Designing an antibody against an archaeal DUF4382 protein

Target, a DUF4382 domain-containing protein from Archaea (possibly a single domain of it): MRPENVTLTSLVMNISSVRVHRTGALNLTGEWITLNDTPRTLDIFQLNSITQLSSRSLPEGTINVVRIDVASVTANGSVNLIVPPGHLQAEPNAQVIGGMTTSIVVMPHVVCTGNGKFLLTPDLTASSMTSKD

Starting antibody Fv: VH: DVQLQESGPSLVKPSQTLSLTCSVTGDSITDDAWSWIRKFPGNRLEYMGFVSRDGITEYNPSLKSRISITRDTSKNQYYLDLNSVTTEDTATYYCANFTLDYWGQGTLVTVSA VL: DIVLTQSPATLSVTPGNSVSLSCRASQSIGKRLHWYQQKSHESPRLLIKYASTLHSGIPSRFSGSGSGTDFTLSINSVETEDFGMYFCQQSEQLPWTFGGGTKLEIK

Predicted structure:
Amino acid sequence: MRPENVTLTSLVMNISSVRVHRTGALNLTGEWITLNDTPRTLDIFQLNSITQLSSRSLPEGTINVVRIDVASVTANGSVNLIVPPGHLQAEPNAQVIGGMTTSIVVMPHVVCTGNGKFLLTPDLTASSMTSKD
Amino acid sequence: DVQLQESGPSLVKPSQTLSLTCSVTGDSITDDAWSWIRKFPGNRLEYMGFVSRDGITEYNPSLKSRISITRDTSKNQYYLDLNSVTTEDTATYYCANFTLDYWGQGTLVTVSA
Amino acid sequence: DIVLTQSPATLSVTPGNSVSLSCRASQSIGKRLHWYQQKSHESPRLLIKYASTLHSGIPSRFSGSGSGTDFTLSINSVETEDFGMYFCQQSEQLPWTFGGGTKLEIK
Repeated sequence: MRPENVTLTSLVMNISSVRVHRTGALNLTGEWITLNDTPRTLDIFQLNSITQLSSRSLPEGTINVVRIDVASVTANGSVNLIVPPGHLQAEPNAQVIGGMTTSIVVMPHVVCTGNGKFLLTPDLTASSMTSKD
Repeated sequence: DVQLQESGPSLVKPSQTLSLTCSVTGDSITDDAWSWIRKFPGNRLEYMGFVSRDGITEYNPSLKSRISITRDTSKNQYYLDLNSVTTEDTATYYCANFTLDYWGQGTLVTVSA
Repeated sequence: DIVLTQSPATLSVTPGNSVSLSCRASQSIGKRLHWYQQKSHESPRLLIKYASTLHSGIPSRFSGSGSGTDFTLSINSVETEDFGMYFCQQSEQLPWTFGGGTKLEIK
């Protein structure tokens, strides 16, 4: 949904970290793994293609959660968007398989409020693919 | 791992303020946004509003200026105040996180003379 | 507000049979539709997020489908523990809204 009489020309996200939650196949109850904790700034409207946020080799298992910690979001250079929980999150249930690469692509969503404000919802749309290295 | 528990009076008189507390354990309330939802007799659910991790609030317009959601980060609690209640505000009140995947047990509040 | 219309209001089923519950939105909501179960004296329990994503810990006999305005929750081989109320909820536009519910009861 787009807000009335507002055209988004930039959406700058200040990302503080990318984390995943992994469950093992046999003997792990699950753990959070930081993929990247180096701050990064992205303007979503300046991307020409899918932009890689993080990549890391992981033990075999299931990635059941991807979380992107967000310090701030600014639209059109000046309008701060609310990220109510301070993070974006998806539940891709993607498999990590030895000798293969699993890609998880996520897409954020902007929602307007009844007062004409905007927020970025924490639930990401996610898709995953596994391919040979 | 995250647990939410509502508390407050079960009976409120018309024209008074309904005040509820949600106690959160297993997570800091500064790490998520937090919602209030109510369920009326007859199984109708209504989303009431939220408070963000930074203390910013958004409310259902149907509640207009009667609703206030606040929090106390030192107690890891957040609160609902609903002013000028009538018998139509009788409902089971739930606290939940923003994406509504963690819910409290609910507390029935009856508004009657 | 986006209105969600659930049907049927009540669905009677013999355990072991499969059922489908409908939720229809008054305008397109993409896949921003979520399904909850609520048993007597319990809080709602998230089953399905984003129309078709099974929530962690939910049995695989539950599934969801649809996009736009028409959505379906399916329960394959209903078990006795599945009886109760089922609600859909949209997160396309605030205020978030819920459907009126479908009661799943034993035949």

The site combines a target loop running from I82 to G86, a stretch from H109 to L119, and nearby P122 and D123. The heavy chain covers P84, P85 and P122, while the light chain reaches H109, T113 and D123. Residues are numbered sequentially along each chain, with no antibody numbering scheme.

All structures and binding outcomes here come from computation, not measurement. Each variant is built on and compared with the baseline, the best design so far.

1. Q: Heavy-chain D32, in CDR-H1, rests against target P85. What does D32N do?

A: Predicted binding is about level, so the baseline stays. N32 still meets P85, and light-chain L94 gains a backbone hydrogen bond to target G114. The charge at this position seems to matter little, as might be expected beside a proline.

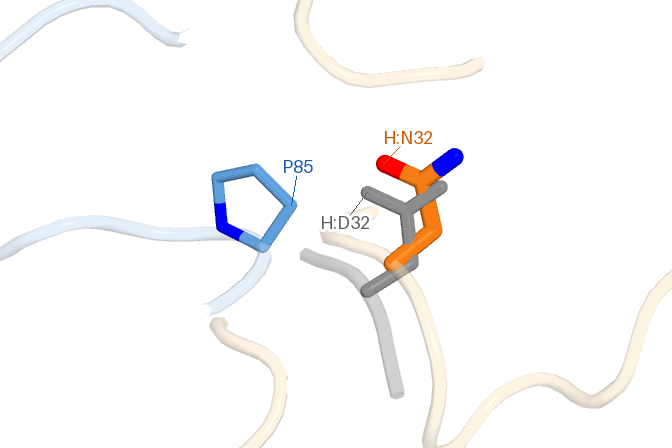
Heavy-chain D32N beside target P85, with the old side chain in gray, the new one in orange and target residues in blue. In every panel, a dashed line is a polar contact in that particular model; only those that persist from model to model count as bonds in the text.

2. Q: Heavy-chain R53, in CDR-H2, makes a backbone hydrogen bond with target P84 and lies against P85 and G86. Heavy-chain T99, in CDR-H3, contacts target P122 and D123. How does R53E+T99Q fare?

A: It underperforms in silico and is dropped. It cannot be placed reliably on the target, so there are no contacts to explain the loss. Either the charge reversal or the longer glutamine could be responsible.

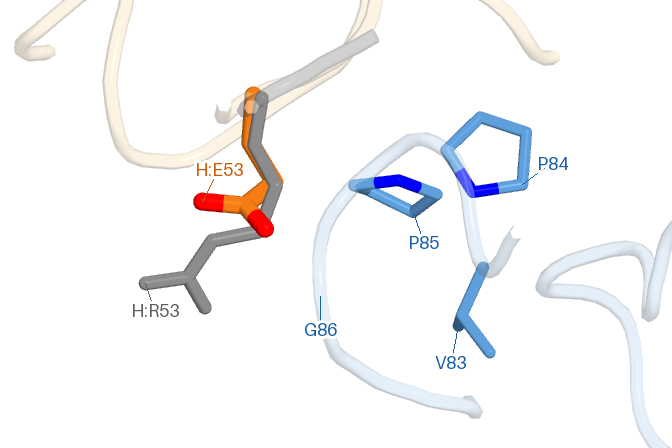
Heavy-chain R53E with target V83, P84, P85 and G86.

3. Q: What about heavy-chain T99S alone, which removes a methyl group from the residue touching target P122 and D123?

A: The variant ties in silico, leaving the baseline in place. Serine trades the packing for a hydrogen bond to D123, apparently an even exchange.

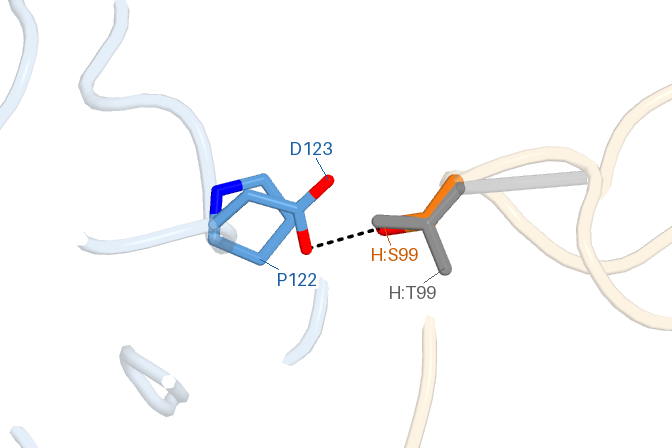
Heavy-chain T99S with target P122 and D123.

4. Q: Heavy-chain D32 touches target P85, while light-chain T53, in CDR-L2, has no consistent target contact. What comes of D32N+T53P?

A: Predicted binding holds steady, and neither change is kept. N32 stays on P85, and P53 is likewise out of steady contact. Heavy-chain D101 now lies near the like-charged target D123, with no evident net cost.

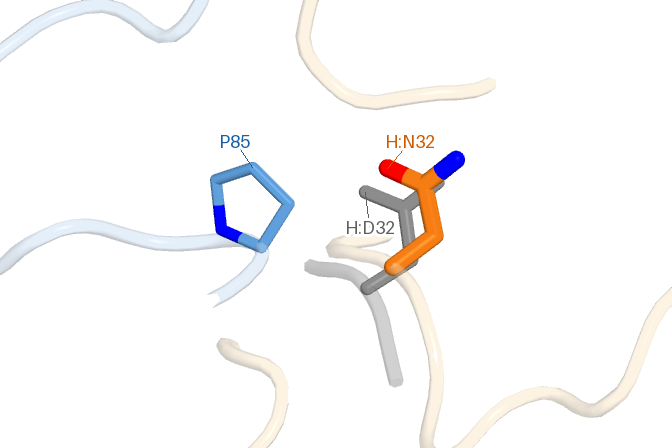
Heavy-chain D32N next to target P85.

5. Q: Heavy-chain R53 lies along target P84 to G86, and light-chain L94, in CDR-L3, sits against target T113 and L119. How does R53H+L94V compare?

A: It outperforms in silico and becomes the baseline. H53 preserves arginine's contacts. V94 leaves L119, keeps T113 and forms a backbone hydrogen bond with target G114. Heavy-chain E58 picks up target I82, while heavy-chain D32 and A33 ease off P85, and T99 off D123. The shorter valine may let the backbones settle together, but that bond also appeared in variant 1 without benefit, and neither change is tested alone.

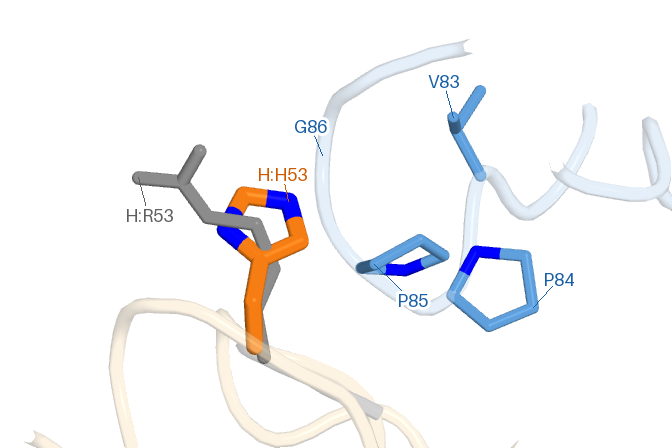
Heavy-chain R53H with target V83, P84, P85 and G86.

6. Q: Light-chain V94 now touches target T113 and bonds to the backbone of G114. What happens with V94D?

A: This is a poorer predicted binder, so valine stays. Aspartate contacts both residues and still hydrogen-bonds to the G114 backbone. The likely cost is partly burying a charge that has no opposite charge to pair with.

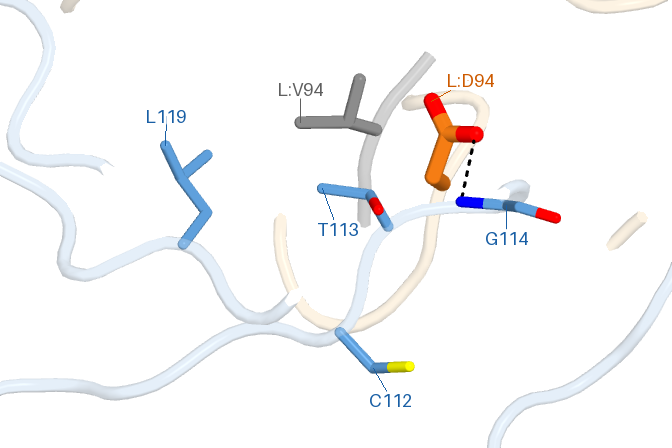
Light-chain V94D with target C112, T113, G114 and L119.

7. Q: And light-chain V94A, at the same spot beside target T113 and G114?

A: In silico, the variant underperforms and is set aside. Alanine keeps T113 but loses the G114 bond, although light-chain W96 gains contact with target V111. Together with the aspartate result, this suggests that the position suits a nonpolar side chain with more bulk than a methyl group.

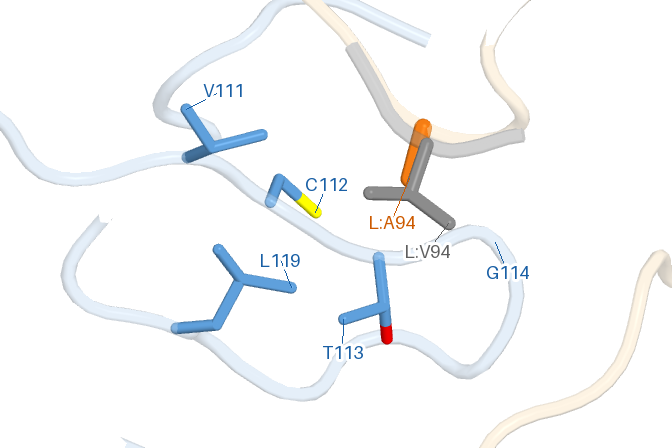
Light-chain V94A with target V111 to G114 and L119.

8. Q: Light-chain R32, in CDR-L1, lies against and hydrogen-bonds to target H109, and forms a salt bridge with D123. What is the effect of R32Y?

A: Predicted binding is much the same, and arginine is retained. Tyrosine keeps the H109 packing but neither polar interaction. Heavy-chain T99 returns to target D123 and light-chain Y50 bonds to that residue's backbone, which may compensate.

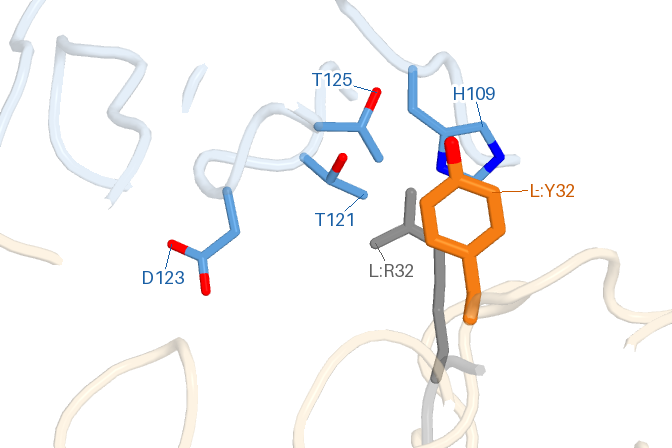
Light-chain R32Y with target H109, T121, D123 and T125.

9. Q: Light-chain Y50, in CDR-L2, contacts and hydrogen-bonds to target D123. How does Y50I do?

A: It matches the baseline in silico and is not adopted. Isoleucine touches D123 without a hydrogen bond, and heavy-chain I56 and E58 lose target I82. Tyrosine's bond appears to contribute little.

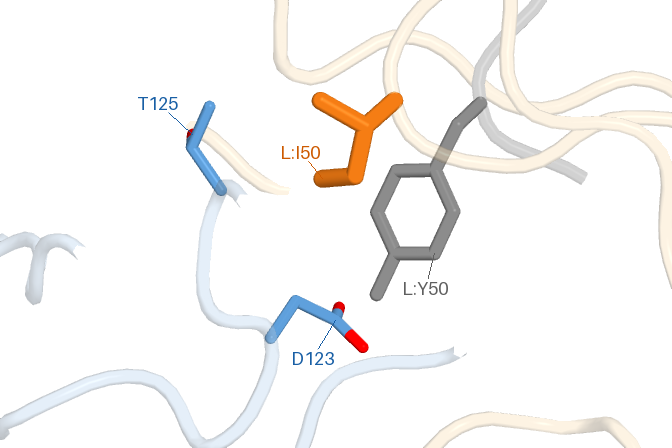
Light-chain Y50I with target D123 and T125.

10. Q: Heavy-chain D32 now only grazes target P84 and P85, while heavy-chain F50, in CDR-H2, sits against target I82, P84 and L119. What does D32G+F50V do?

A: It is a far poorer predicted binder, with no dependable placement on the target, and is discarded. Removing the ring from that hydrophobic patch is a plausible cause, though glycine could also loosen CDR-H1.

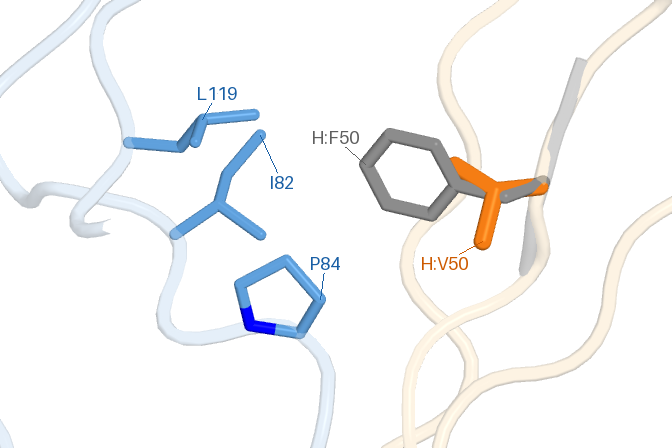
Heavy-chain F50V, overlaid on the baseline's pose, with target I82, P84 and L119.

11. Q: Heavy-chain F50 spans target I82, P84 and L119, and light-chain Q93, in CDR-L3, brushes target M1 and C112. How about F50L+Q93E?

A: The pair underperforms in silico, so the baseline stands. Leucine reaches only P84, and E93 just skims target V111 and C112. Heavy-chain F98 gains target P85, but heavy-chain E58 loses its salt bridge to target K117 and light-chain V94 its G114 bond. Reduced hydrophobic coverage would fit both F50 variants, although neither isolates it.

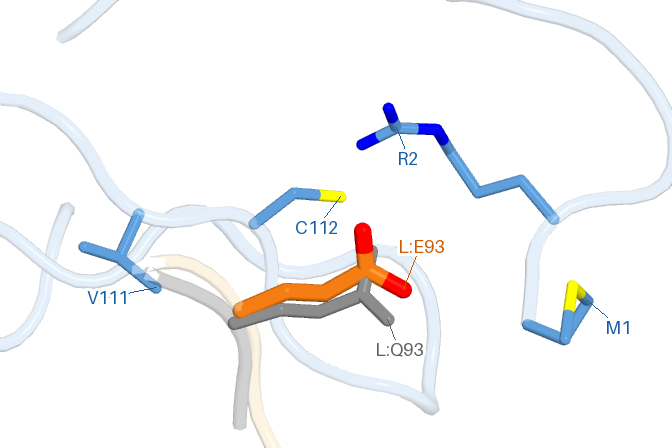
Light-chain Q93E with target M1, R2, V111 and C112.

12. Q: Heavy-chain A33, in CDR-H1, touches target P84, and light-chain R32 engages target H109 and D123. What follows from A33I+R32N?

A: The variant underperforms by a wide margin in silico and is abandoned. No trustworthy complex emerges. Isoleucine may crowd P84, or asparagine may be too short to cover H109 as arginine and tyrosine do.

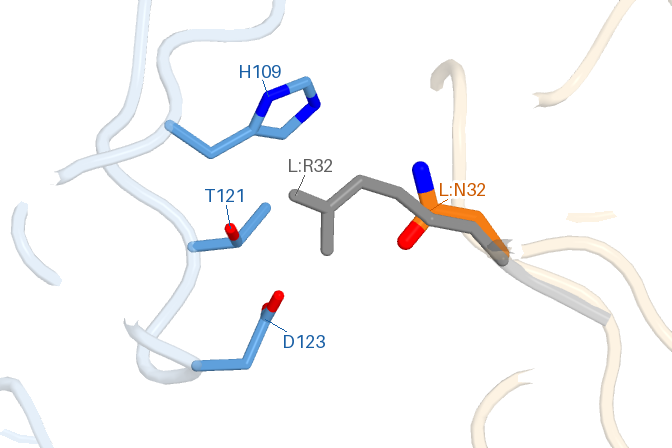
Light-chain R32N, overlaid on the baseline's pose, with target H109, T121 and D123.

13. Q: Heavy-chain D31, in CDR-H1, is at the fringe of target P85 and H87, and heavy-chain I56, in CDR-H2, contacts target I82. Where does D31F+I56V land?

A: It draws level in silico, and neither change carries forward. F31 remains peripheral and V56 still reaches I82, so the interface seems hardly altered.

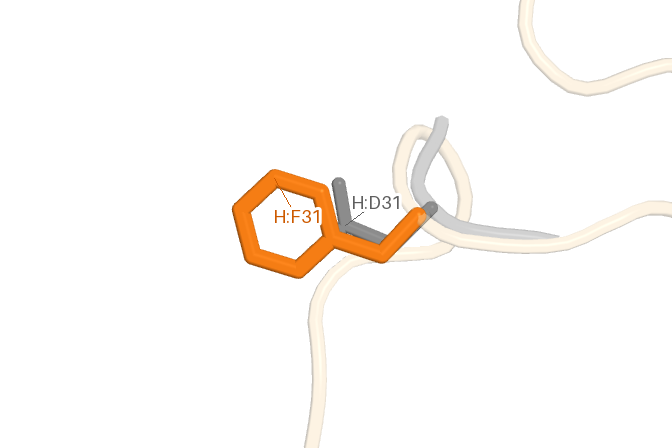
Heavy-chain D31F, with no target residue near enough to be drawn.

14. Q: Light-chain Y50 rests on target D123 and hydrogen-bonds to it. What does Y50R do?

A: It is a better predicted binder and takes over as the baseline. Arginine forms a salt bridge with D123. Since tyrosine and isoleucine are about equivalent here, the gain probably comes from pairing opposite charges.

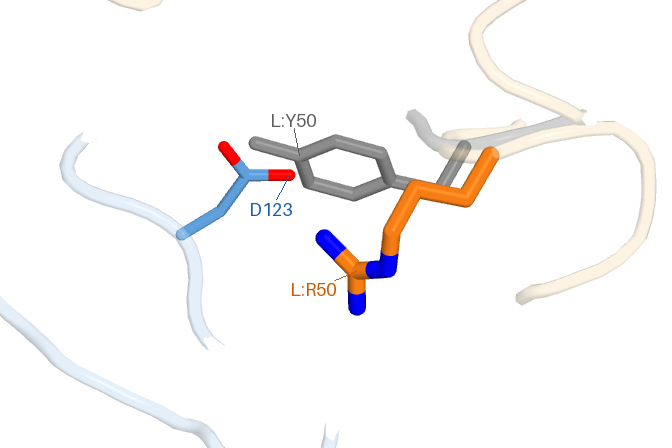
Light-chain Y50R with target D123.

15. Q: Heavy-chain E58, in CDR-H2, touches target I82 and T113, hydrogen-bonds to N115 and forms a salt bridge with K117. How does E58D compare?

A: The variant outperforms in silico and is kept. Aspartate gives up I82 and the salt bridge, but sits against and hydrogen-bonds to both T113 and N115. The backbone of heavy-chain T57 now bonds to target K117, and light-chain E92 bonds to target H109. The shorter side chain may allow a closer fit that outweighs the lost charge pair.

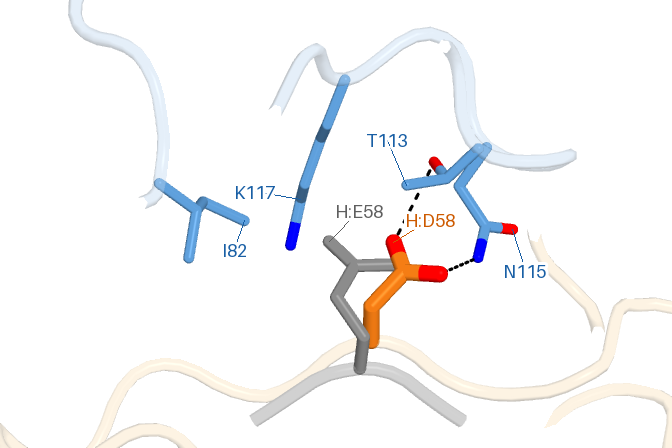
Heavy-chain E58D with target I82, T113, N115 and K117.

The best design carries heavy-chain R53H+E58D and light-chain Y50R+L94V. It is a far better predicted binder than the start, although confidence in its modelled interface is only moderate.

Final sequence: VH: DVQLQESGPSLVKPSQTLSLTCSVTGDSITDDAWSWIRKFPGNRLEYMGFVSHDGITDYNPSLKSRISITRDTSKNQYYLDLNSVTTEDTATYYCANFTLDYWGQGTLVTVSA VL: DIVLTQSPATLSVTPGNSVSLSCRASQSIGKRLHWYQQKSHESPRLLIKRASTLHSGIPSRFSGSGSGTDFTLSINSVETEDFGMYFCQQSEQVPWTFGGGTKLEIK

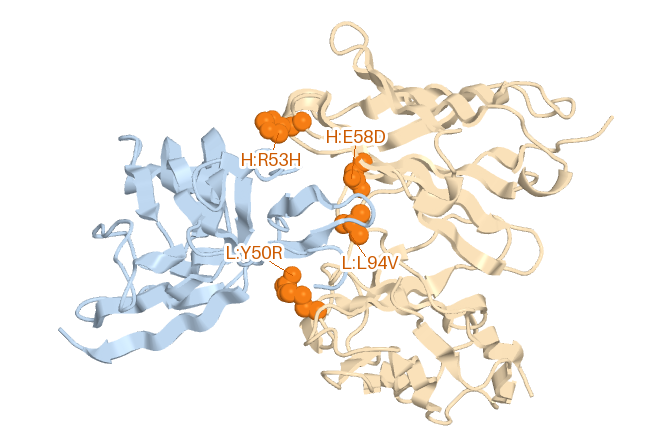
The final complex, with the target in pale blue, the antibody in pale orange and the side chains that differ from the start as orange spheres.

What does this target want? The predictions favor hydrophobic cover for its I82, P84, L119 and P122, supplied chiefly by the rings of heavy-chain F50 and F98. Small heavy-chain A33 sits beside target P84, and heavy-chain H53 bonds to that proline through its backbone.

Around target T113 to N115, they favor compact side chains: a short hydrogen-bonding aspartate at heavy-chain 58 and a nonpolar valine at light-chain 94, whose backbone bonds to target C112 and G114. Target D123 suits a positive partner at light-chain 50, and target H109 appears to suit a large side chain, arginine or tyrosine, at light-chain 32.

The predictions argue against aspartate or alanine at light-chain 94. Shrinking heavy-chain F50, enlarging heavy-chain A33, shortening light-chain R32 and introducing heavy-chain R53E or T99Q also look risky, though each is seen only alongside another change.